Researcher: The target is large ribosomal subunit protein uL29 from Candidatus Terrybacteria.

Target sequence: MNTGLIMDIGDIRGKGDKELLSDLHDQREALRSARFELAAGRKKNIRAIREIRQTIAKMLTVLAERHRSA

Starting nanobody: QVQLVESGGGLVQAGGSLRLSCAASGFSSDVWRMEWYRQAPGKEREGVASIQKYGHGTRYADSVKGRFTISRDNAKNTVYLQMNSLKPEDTAVYYCNVLDYGDDGDEENYWGQGTQVTVSA

In silico complex, binder last:
Amino acid sequence: MNTGLIMDIGDIRGKGDKELLSDLHDQREALRSARFELAAGRKKNIRAIREIRQTIAKMLTVLAERHRSA
Amino acid sequence: QVQLVESGGGLVQAGGSLRLSCAASGFSSDVWRMEWYRQAPGKEREGVASIQKYGHGTRYADSVKGRFTISRDNAKNTVYLQMNSLKPEDTAVYYCNVLDYGDDGDEENYWGQGTQVTVSA
């Protein structure tokens, strides 16, 4: 199941704040692991790294919108 | 002020052991992951070992598996690298790394000054 790699902004907007913050933490940890593997000389899916970064950016956008609306 | 201070490097003969330490201080958030990297002259910096808080998720470069062990002491916010069965190929400057995130989600990458490890034949 590839739930953390392919997530559009509509799915993200459907999440509550607690769930979104938890998912953001998981995505950041996934990104760090993928970057370490690349730096350790293992050929990792660079597309997955890009997709994780995009998902993080979308999550941060939604969080910023909610902060302004509060 | 954020600081990462490595120590424990030195000159050692092949087959010997060294233990590196990296003390982290000044971080505003929980230091969830700490990593060791190394850079030999004329080569790109490479990942050596990684550890999450509470010891889960340890990762090693294939070239050091079985010889190096990463560990951490969360009370001291310190990560260790036990290096056994050292080889001349392990000669490098070893760097400690912590990645943190600012309030806006920007990645903040912190590196120590490095500690030299030299393994003679």
């Amino acid at each position: 199941m590839n739930t953390g790699l392919i997530m559009d902004i509509g799915d993200i907007r459907g999440k509550g704040d607690k769930e979104l913050l938890s998912d953001l933490h998981d995505q950041r940890e996934a990104l760090r692991s993928a970057r370490f593997e690349l730096a350790a000389g293992r050929k990792k899916n660079i597309r997955a790294i890009r997709e994780i970064r995009q998902t993080i950016a979308k999550m941060l956008t939604v969080l910023a919108e909610r902060h302004r609306s509060a | 002020q954020v600081q990462l201070v490595e120590s424990g490097g030195g000159l050692v003969q092949a087959g010997g052991s060294l233990r590196l330490s990296c003390a982290a201080s000044g971080f505003s958030s929980d230091v969830w992951r700490m990593e060791w990297y190394r850079q030999a002259p004329g080569k790109e910096r490479e990942g050596v070992a990684s550890i999450q808080k509470y010891g889960h998720g340890t990762r090693y470069a294939d070239s050091v598996k079985g010889r190096f062990t990463i560990s951490r002491d969360n009370a001291k916010n310190t990560v260790y690298l036990q290096m056994n069965s050292l080889k001349p190929e392990d000669t490098a400057v070893y760097y400690c790394n912590v990645l943190d995130y600012g309030d806006d989600g920007d990645e903040e990458n912190y590196w120590g000054q490095g500690t030299q490890v030299t393994v003679s034949a």

Modeller: All structures and outcomes here are computed from predicted models of the binding interface, not measured.

Researcher: Numbering sequentially along each chain, what do E46M in the binder's framework and S50L in CDR2 do?

Modeller: Predicted affinity decreases, so the starting design remains the baseline. There, binder Glu46 only grazes target Ala39, while binder Ser50 rests against target Phe36. The candidate has no reliable bound structure, so its contacts cannot show which change is responsible.

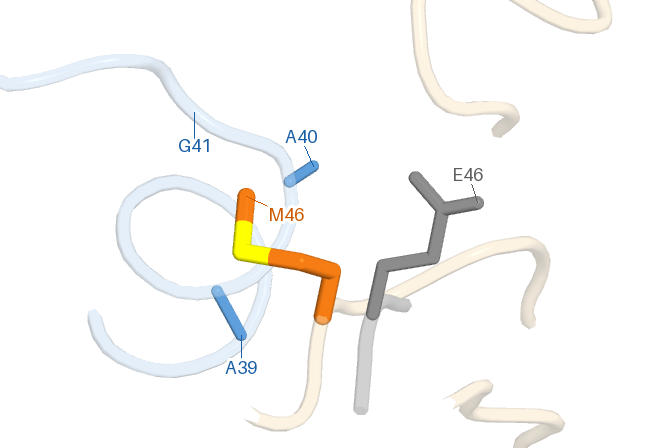
E46M near target Ala39, Ala40 and Gly41, with the old side chain gray, the new one orange and the target's residues blue. Here and below, any dashes link polar atoms that lie close in one sampled model; the text goes by what most predictions agree on, which may be fewer bonds.

Researcher: What about A49F in the framework with G105N in CDR3?

Modeller: Predicted affinity is essentially unchanged, and neither is kept. Binder position 49 hardly reaches target Phe36 with either side chain. Binder Asn105 packs against target Leu24 and Leu60 and makes a backbone hydrogen bond to target Arg28, where glycine has only faint contacts. Added contacts evidently do not guarantee a gain.

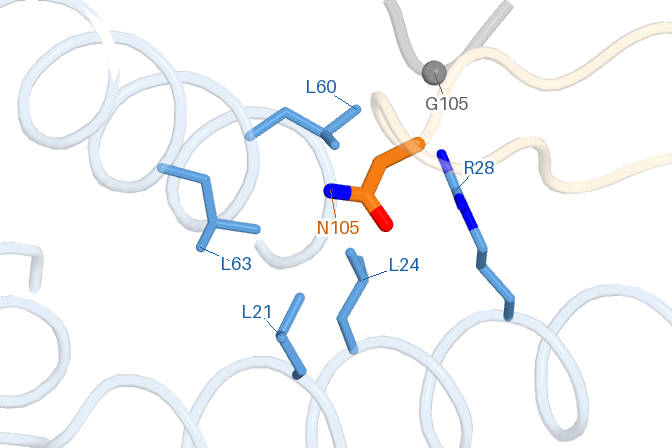
G105N among target Leu21, Leu24, Arg28, Leu60 and Leu63.

Researcher: And framework G47F, with Y101W and G105D in CDR3?

Modeller: The calculation strongly disfavors them. In the baseline, binder Gly47 forms a backbone-to-backbone hydrogen bond with target Ala39, and binder Tyr101 lies against target Arg28. A ring at 47 might force those backbones apart, though the candidate cannot be placed with confidence.

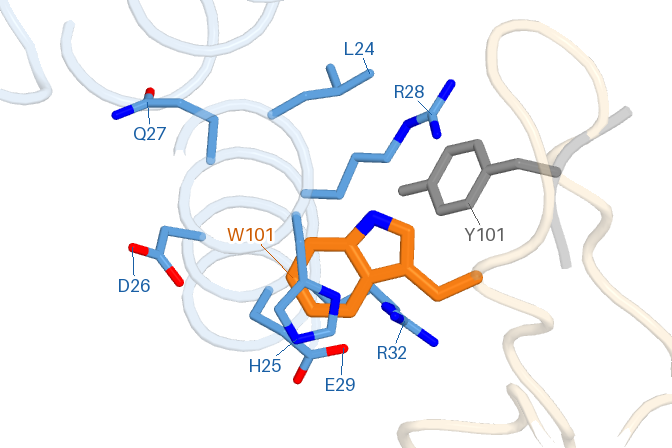
Y101W overlaid on the baseline pose, near target His25, Arg28, Glu29 and Arg32.

Researcher: How does K53G in CDR2 fare with E107R in CDR3?

Modeller: The pair is expected to hurt. Binder Lys53 has no consistent target contact, but binder Glu107 forms a salt bridge with target Arg35. Reversing the charge beside an arginine-rich surface plausibly turns attraction into repulsion, although the new binding arrangement is uncertain.

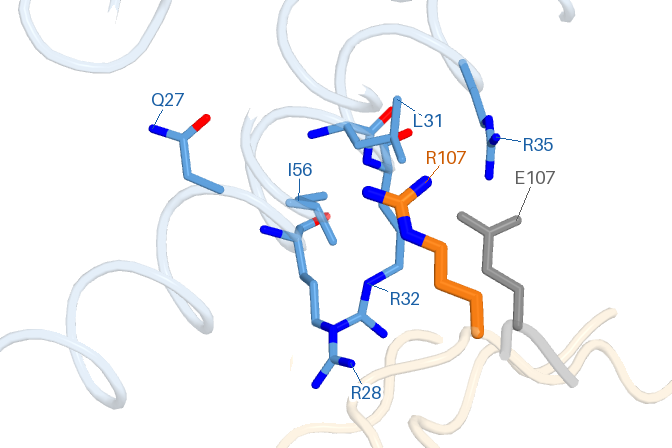
E107R overlaid on the baseline pose, near target Arg28, Arg32 and Arg35.

Researcher: What happens with Q52Y in CDR2 and L99R in CDR3?

Modeller: Predicted affinity decreases. Binder Gln52 hydrogen-bonds to target Glu29, and binder Leu99 meets target Arg32 through packing and a backbone hydrogen bond. No dependable complex emerges for the candidate. Tyrosine may be too large to preserve the glutamine's bond, and the new arginine may repel target Arg32.

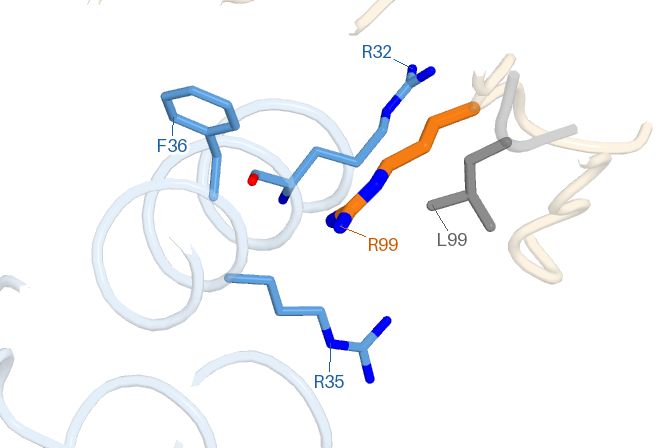
L99R overlaid on the baseline pose, beside target Arg32, Arg35 and Phe36.

Researcher: Suppose the changes are G47R and L99V.

Modeller: That candidate is disfavored by the calculation. Both binder positions make backbone hydrogen bonds in the baseline, 47 to target Ala39 and 99 to target Arg32. The new contacts are unresolved, but a long arginine could crowd the close approach that glycine permits.

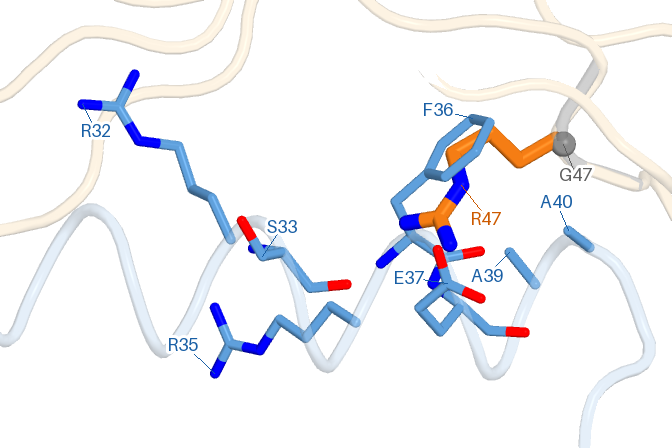
G47R overlaid on the baseline pose, near target Arg35, Phe36, Ala39 and Ala40.

Researcher: What of G47P and V48I in the framework, plus Y101R?

Modeller: They are expected to hurt badly, and no convincing pose results. Proline lacks a backbone NH and restricts the chain, either of which could disturb binder Gly47's bond to target Ala39. Binder Val48 only brushes target Phe36, while arginine at 101 would bring positive charge toward target Arg28.

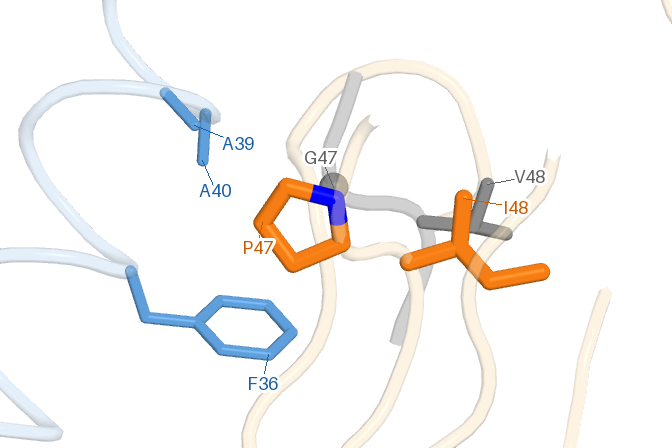
G47P and V48I beside target Phe36, Ala39 and Ala40.

Researcher: How about S50W, with G102K and E107D in CDR3?

Modeller: Predicted affinity increases greatly, and this candidate becomes the baseline. Binder Trp50 packs against target Phe36 as serine does, presumably offering the ring a broader surface. Binder Lys102 makes a backbone hydrogen bond to target Arg28, where glycine has no stable contact. The shorter acid at 107 switches its salt bridge from target Arg35 to Arg28.

Elsewhere, binder Arg33 gains hydrogen bonds with target Glu29 and Arg32 and packing against target Ser33, while binder Glu35 stops packing against target Phe36. The three changes arrive together, so the credit belongs to the set.

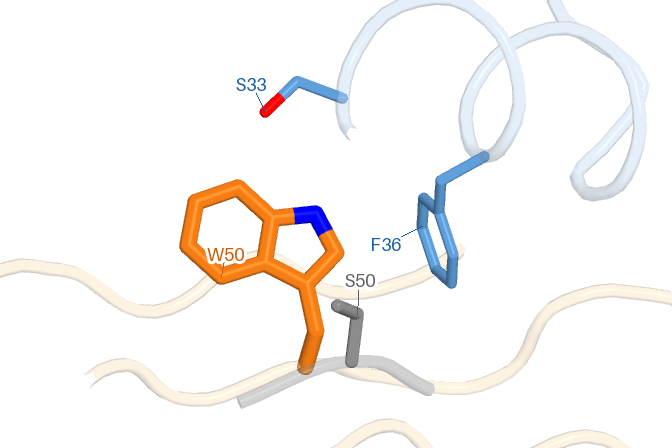
S50W beside target Ser33 and Phe36.

Researcher: From that baseline, what do G47D, V48L and the CDR3 change D104L do?

Modeller: Predicted affinity decreases sharply. Binder Val48 and Asp104 have only marginal contact with target Phe36 and Leu60, respectively. The candidate's placement is unreliable, but aspartate at 47 would add bulk and charge where the binder's backbone meets target Ala39, which could be costly.

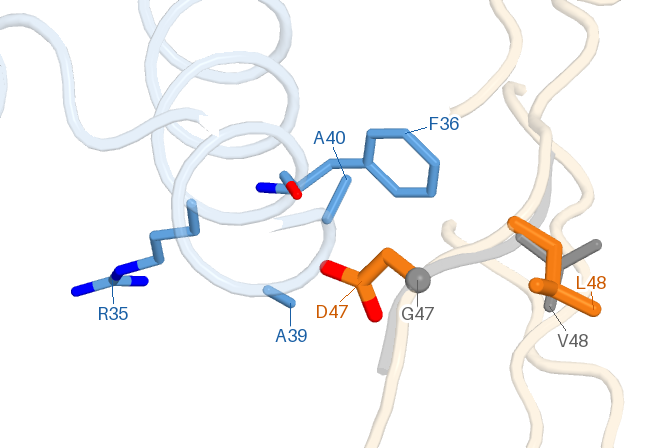
G47D and V48L overlaid on the baseline pose, near target Arg35, Phe36, Ala39 and Ala40.

Researcher: And Q52L, together with N97D and K102V in CDR3?

Modeller: These are heavily disfavored by the calculation. In the baseline, binder Gln52, Asn97 and Lys102 hydrogen-bond to target Glu29, Arg32 and Arg28, respectively. Leucine cannot replace glutamine's polar group, and branched valine might shift the backbone that bonds at 102. Without a trustworthy structure, neither explanation is established.

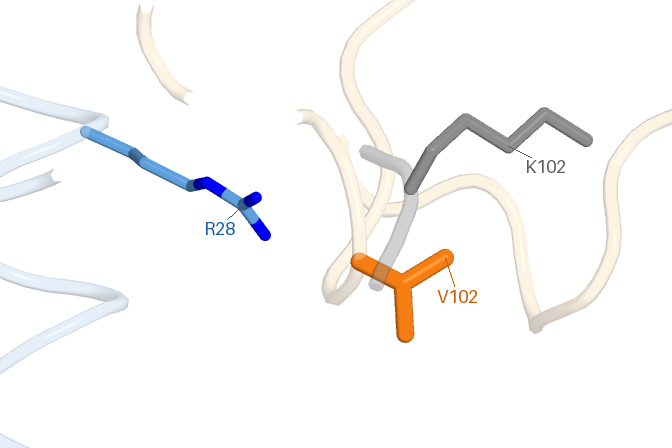
K102V beside target Arg28.

Researcher: What if N97D comes with L99M and G105N?

Modeller: The combination is expected to hurt a great deal. Binder Asn97 hydrogen-bonds to target Arg32 through both backbone and side chain, and binder Leu99 packs against the same arginine. Binder Gly105 just skims target Arg28 and Leu60. An acid near arginine sounds attractive, yet both candidates containing Asp97 lack a well-defined pose. The contacts do not explain why, and neither candidate isolates that change.

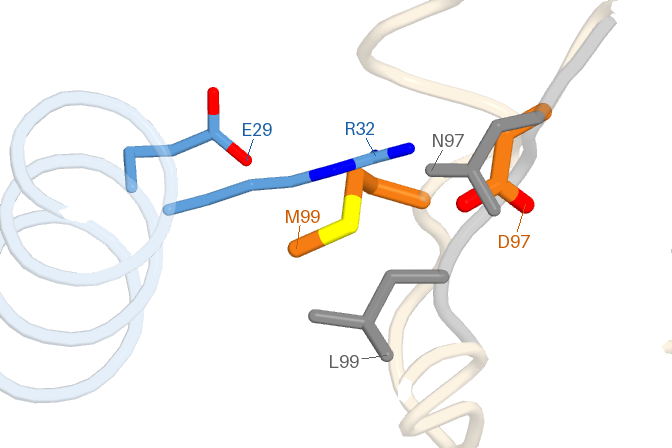
N97D and L99M overlaid on the baseline pose, beside target Glu29 and Arg32.

Researcher: What do W50S and Y101F do together?

Modeller: There is a large decrease in predicted affinity. Binder Ser50 still touches target Phe36, though with a much smaller side chain. Binder Phe101 packs against target Arg28, Leu31 and Arg32 but lacks tyrosine's hydrogen bonds to target Glu29 and the Arg28 backbone. Binder Arg33 also loses its recently gained contacts.

New salt bridges from binder Asp107 to target Arg35 and Arg53 do not compensate. The large ring at 50, the hydroxyl at 101, or both probably matter.

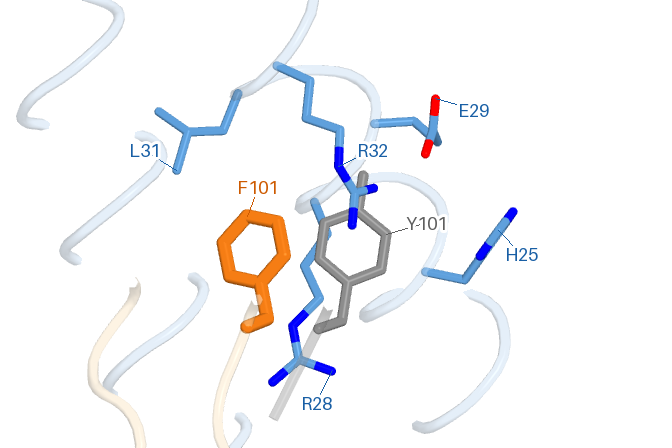
Y101F among target His25, Arg28, Glu29, Leu31 and Arg32.

Researcher: How does V48Y with D107W compare?

Modeller: The calculation disfavors it by a wide margin. Tryptophan cannot reproduce binder Asp107's salt bridge with target Arg28. Binder Val48 scarcely meets target Phe36, so tyrosine there might instead disturb the nanobody's own packing. The candidate's geometry is too uncertain to separate these possibilities.

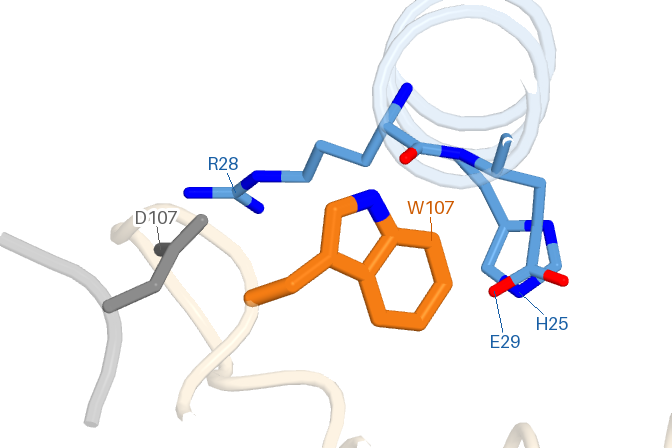
D107W overlaid on the baseline pose, near target His25, Arg28 and Glu29.

Researcher: What is the outcome for G47I and D104V?

Modeller: Predicted affinity decreases steeply, with no credible bound arrangement. Branched isoleucine may obstruct the backbone bond between binder Gly47 and target Ala39. Binder Asp104 only grazes target Leu60, though removing its charge could also contribute.

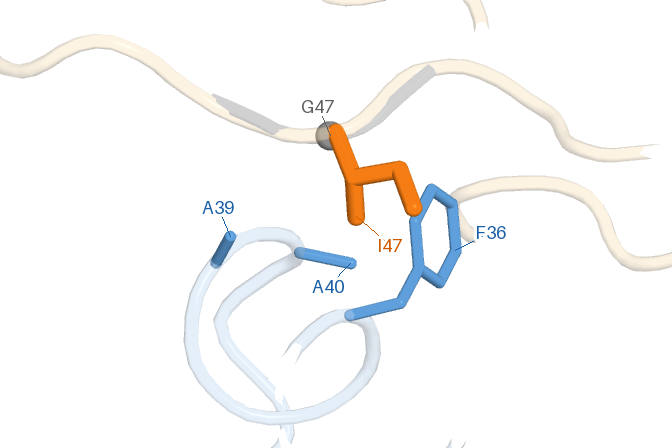
G47I overlaid on the baseline pose, beside target Phe36, Ala39 and Ala40.

Researcher: And Y101L with G105E?

Modeller: They are expected to hurt substantially. Binder Tyr101 packs against target Arg28 and hydrogen-bonds to its backbone and to target Glu29, and leucine has neither the ring nor the hydroxyl. Glutamate at 105 replaces a flexible glycine lightly touching target Arg28 and Leu60. Either might unsettle the loop, but the new contacts cannot be assigned.

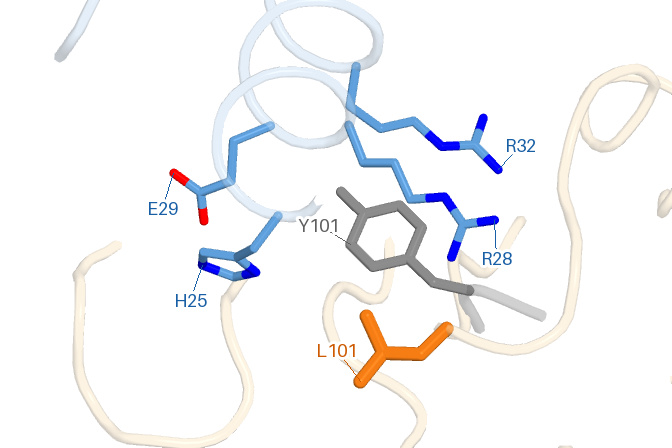
Y101L near target His25, Arg28, Glu29 and Arg32.

Researcher: What comes of A49R, W50Y and G105L?

Modeller: The set is strongly disfavored by the calculation, and its pose is unclear. Binder Ala49 and Gly105 are at the fringe of the interface, whereas binder Trp50 sits against target Phe36. Tyrosine may cover that ring less well, but the added bulk at 49 or 105 could equally be responsible.

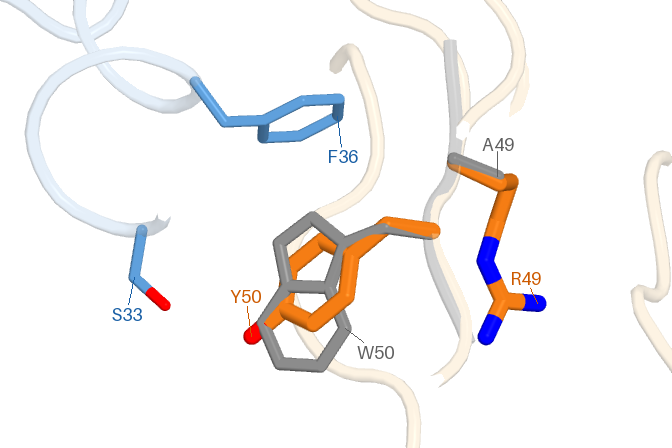
W50Y and A49R overlaid on the baseline pose, beside target Ser33 and Phe36.

Researcher: How do L99A and D103T, both in CDR3, fare?

Modeller: They are expected to help, and both enter the baseline. Binder Ala99 keeps leucine's packing against target Arg32 with less bulk. Binder Thr103 settles against target Leu21, whereas aspartate only brushes target Arg28 and Leu60; threonine's methyl group plausibly suits a leucine neighbor.

Binder Tyr101 gains packing against target His25, Glu29 and Arg32, perhaps because the loop has more room. In exchange, binder Arg33 loses its backbone bond to target Arg32 and its packing against target Ser33, and binder Glu35 no longer packs against that arginine. Neither change can be credited alone.

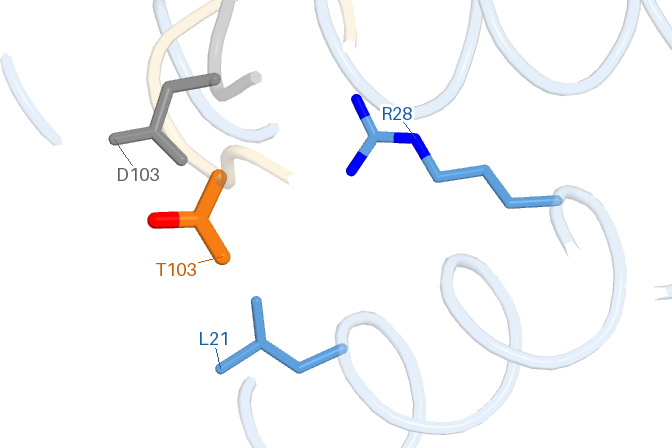
D103T beside target Leu21 and Arg28.

Researcher: On that baseline, what about G47I with Q52D?

Modeller: Predicted affinity decreases greatly. Binder Gln52 hydrogen-bonds to target Glu29, so aspartate there would bring two acids together. Isoleucine again may crowd the backbone bond from binder Gly47 to target Ala39. Both are inferences, since the candidate has no reliable placement.

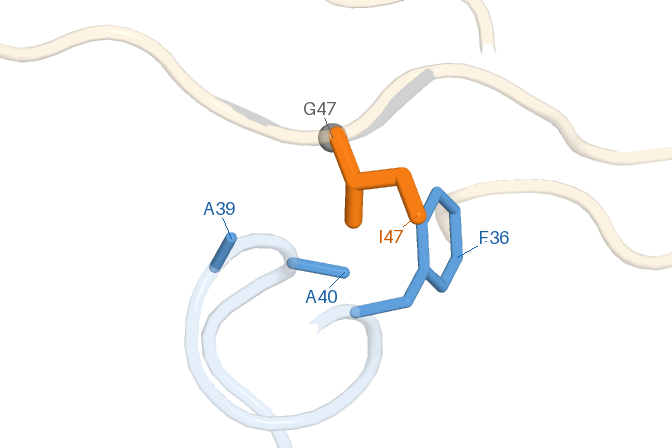
G47I overlaid on the baseline pose, near target Phe36, Ala39 and Ala40.

Researcher: What do Y101W and G105T give?

Modeller: The calculation heavily disfavors them. Binder Trp101 keeps packing against target Arg28 and Arg32 but loses tyrosine's contacts with target His25 and Glu29, including the hydrogen bond. Binder Thr105 merely grazes target Leu60, without the backbone bond that glycine now makes to target Arg28. Binder Thr103 also comes away from target Leu21, suggesting that the loop fits less well as a whole.

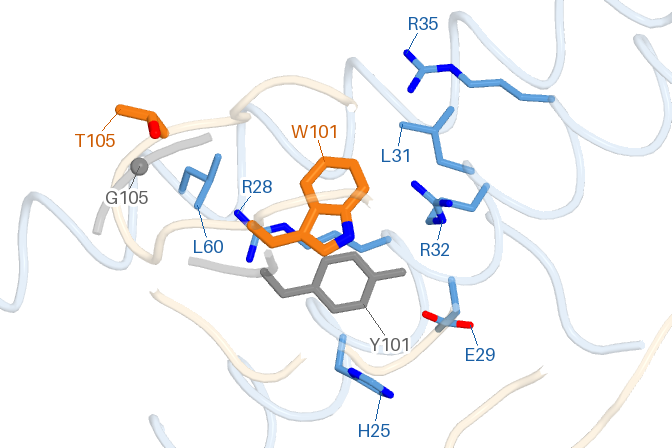
Y101W and G105T near target His25, Arg28, Glu29, Arg32 and Leu60.

Researcher: Which design is best overall?

Modeller: The one carrying S50W, L99A, G102K, D103T and E107D. Its predicted affinity is far higher than the starting design's, and its modelled interface is moderately confident.

Final sequence: QVQLVESGGGLVQAGGSLRLSCAASGFSSDVWRMEWYRQAPGKEREGVAWIQKYGHGTRYADSVKGRFTISRDNAKNTVYLQMNSLKPEDTAVYYCNVADYKTDGDDENYWGQGTQVTVSA

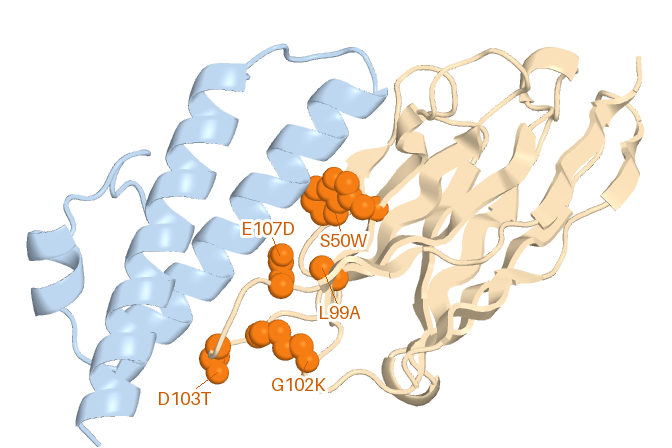
The whole final complex, with the target pale blue, the binder pale orange and the side chains that differ from the start as orange spheres.

Researcher: What does this target want from a binder?

Modeller: The predictions favor close packing around target Phe36 and Ala39. Binder Trp50 and Tyr37 supply aromatic surfaces, and binder Gly47 appears to let the backbones meet. Nearby, binder Arg59 and Asp62 form salt bridges with target Glu37 and Arg42, respectively.

Along the target helix from His25 to Ser33, they favor packing combined with polar partners. Binder Trp32 and Tyr101 lie against the helix, and binder Arg33, Gln52 and Tyr101 bond to target Glu29. Target Arg32 pairs with acidic binder Glu35 and hydrogen-bonds to binder Asn97 and Asn109. The favored CDR3 has a small Ala99, Thr103 against target Leu21, and backbone bonds from Lys102 and Gly105 to target Arg28. Binder Asp107 stays, although its salt bridge is not evident in the final model.

The predictions argue against replacing binder Gly47, Gln52 or Tyr101, shrinking Trp50, or putting an acid at 97 or a positive or bulky residue at 107. Every candidate combines changes, so these preferences are inferred from patterns, with the most repeated support for keeping glycine at 47 and tyrosine at 101.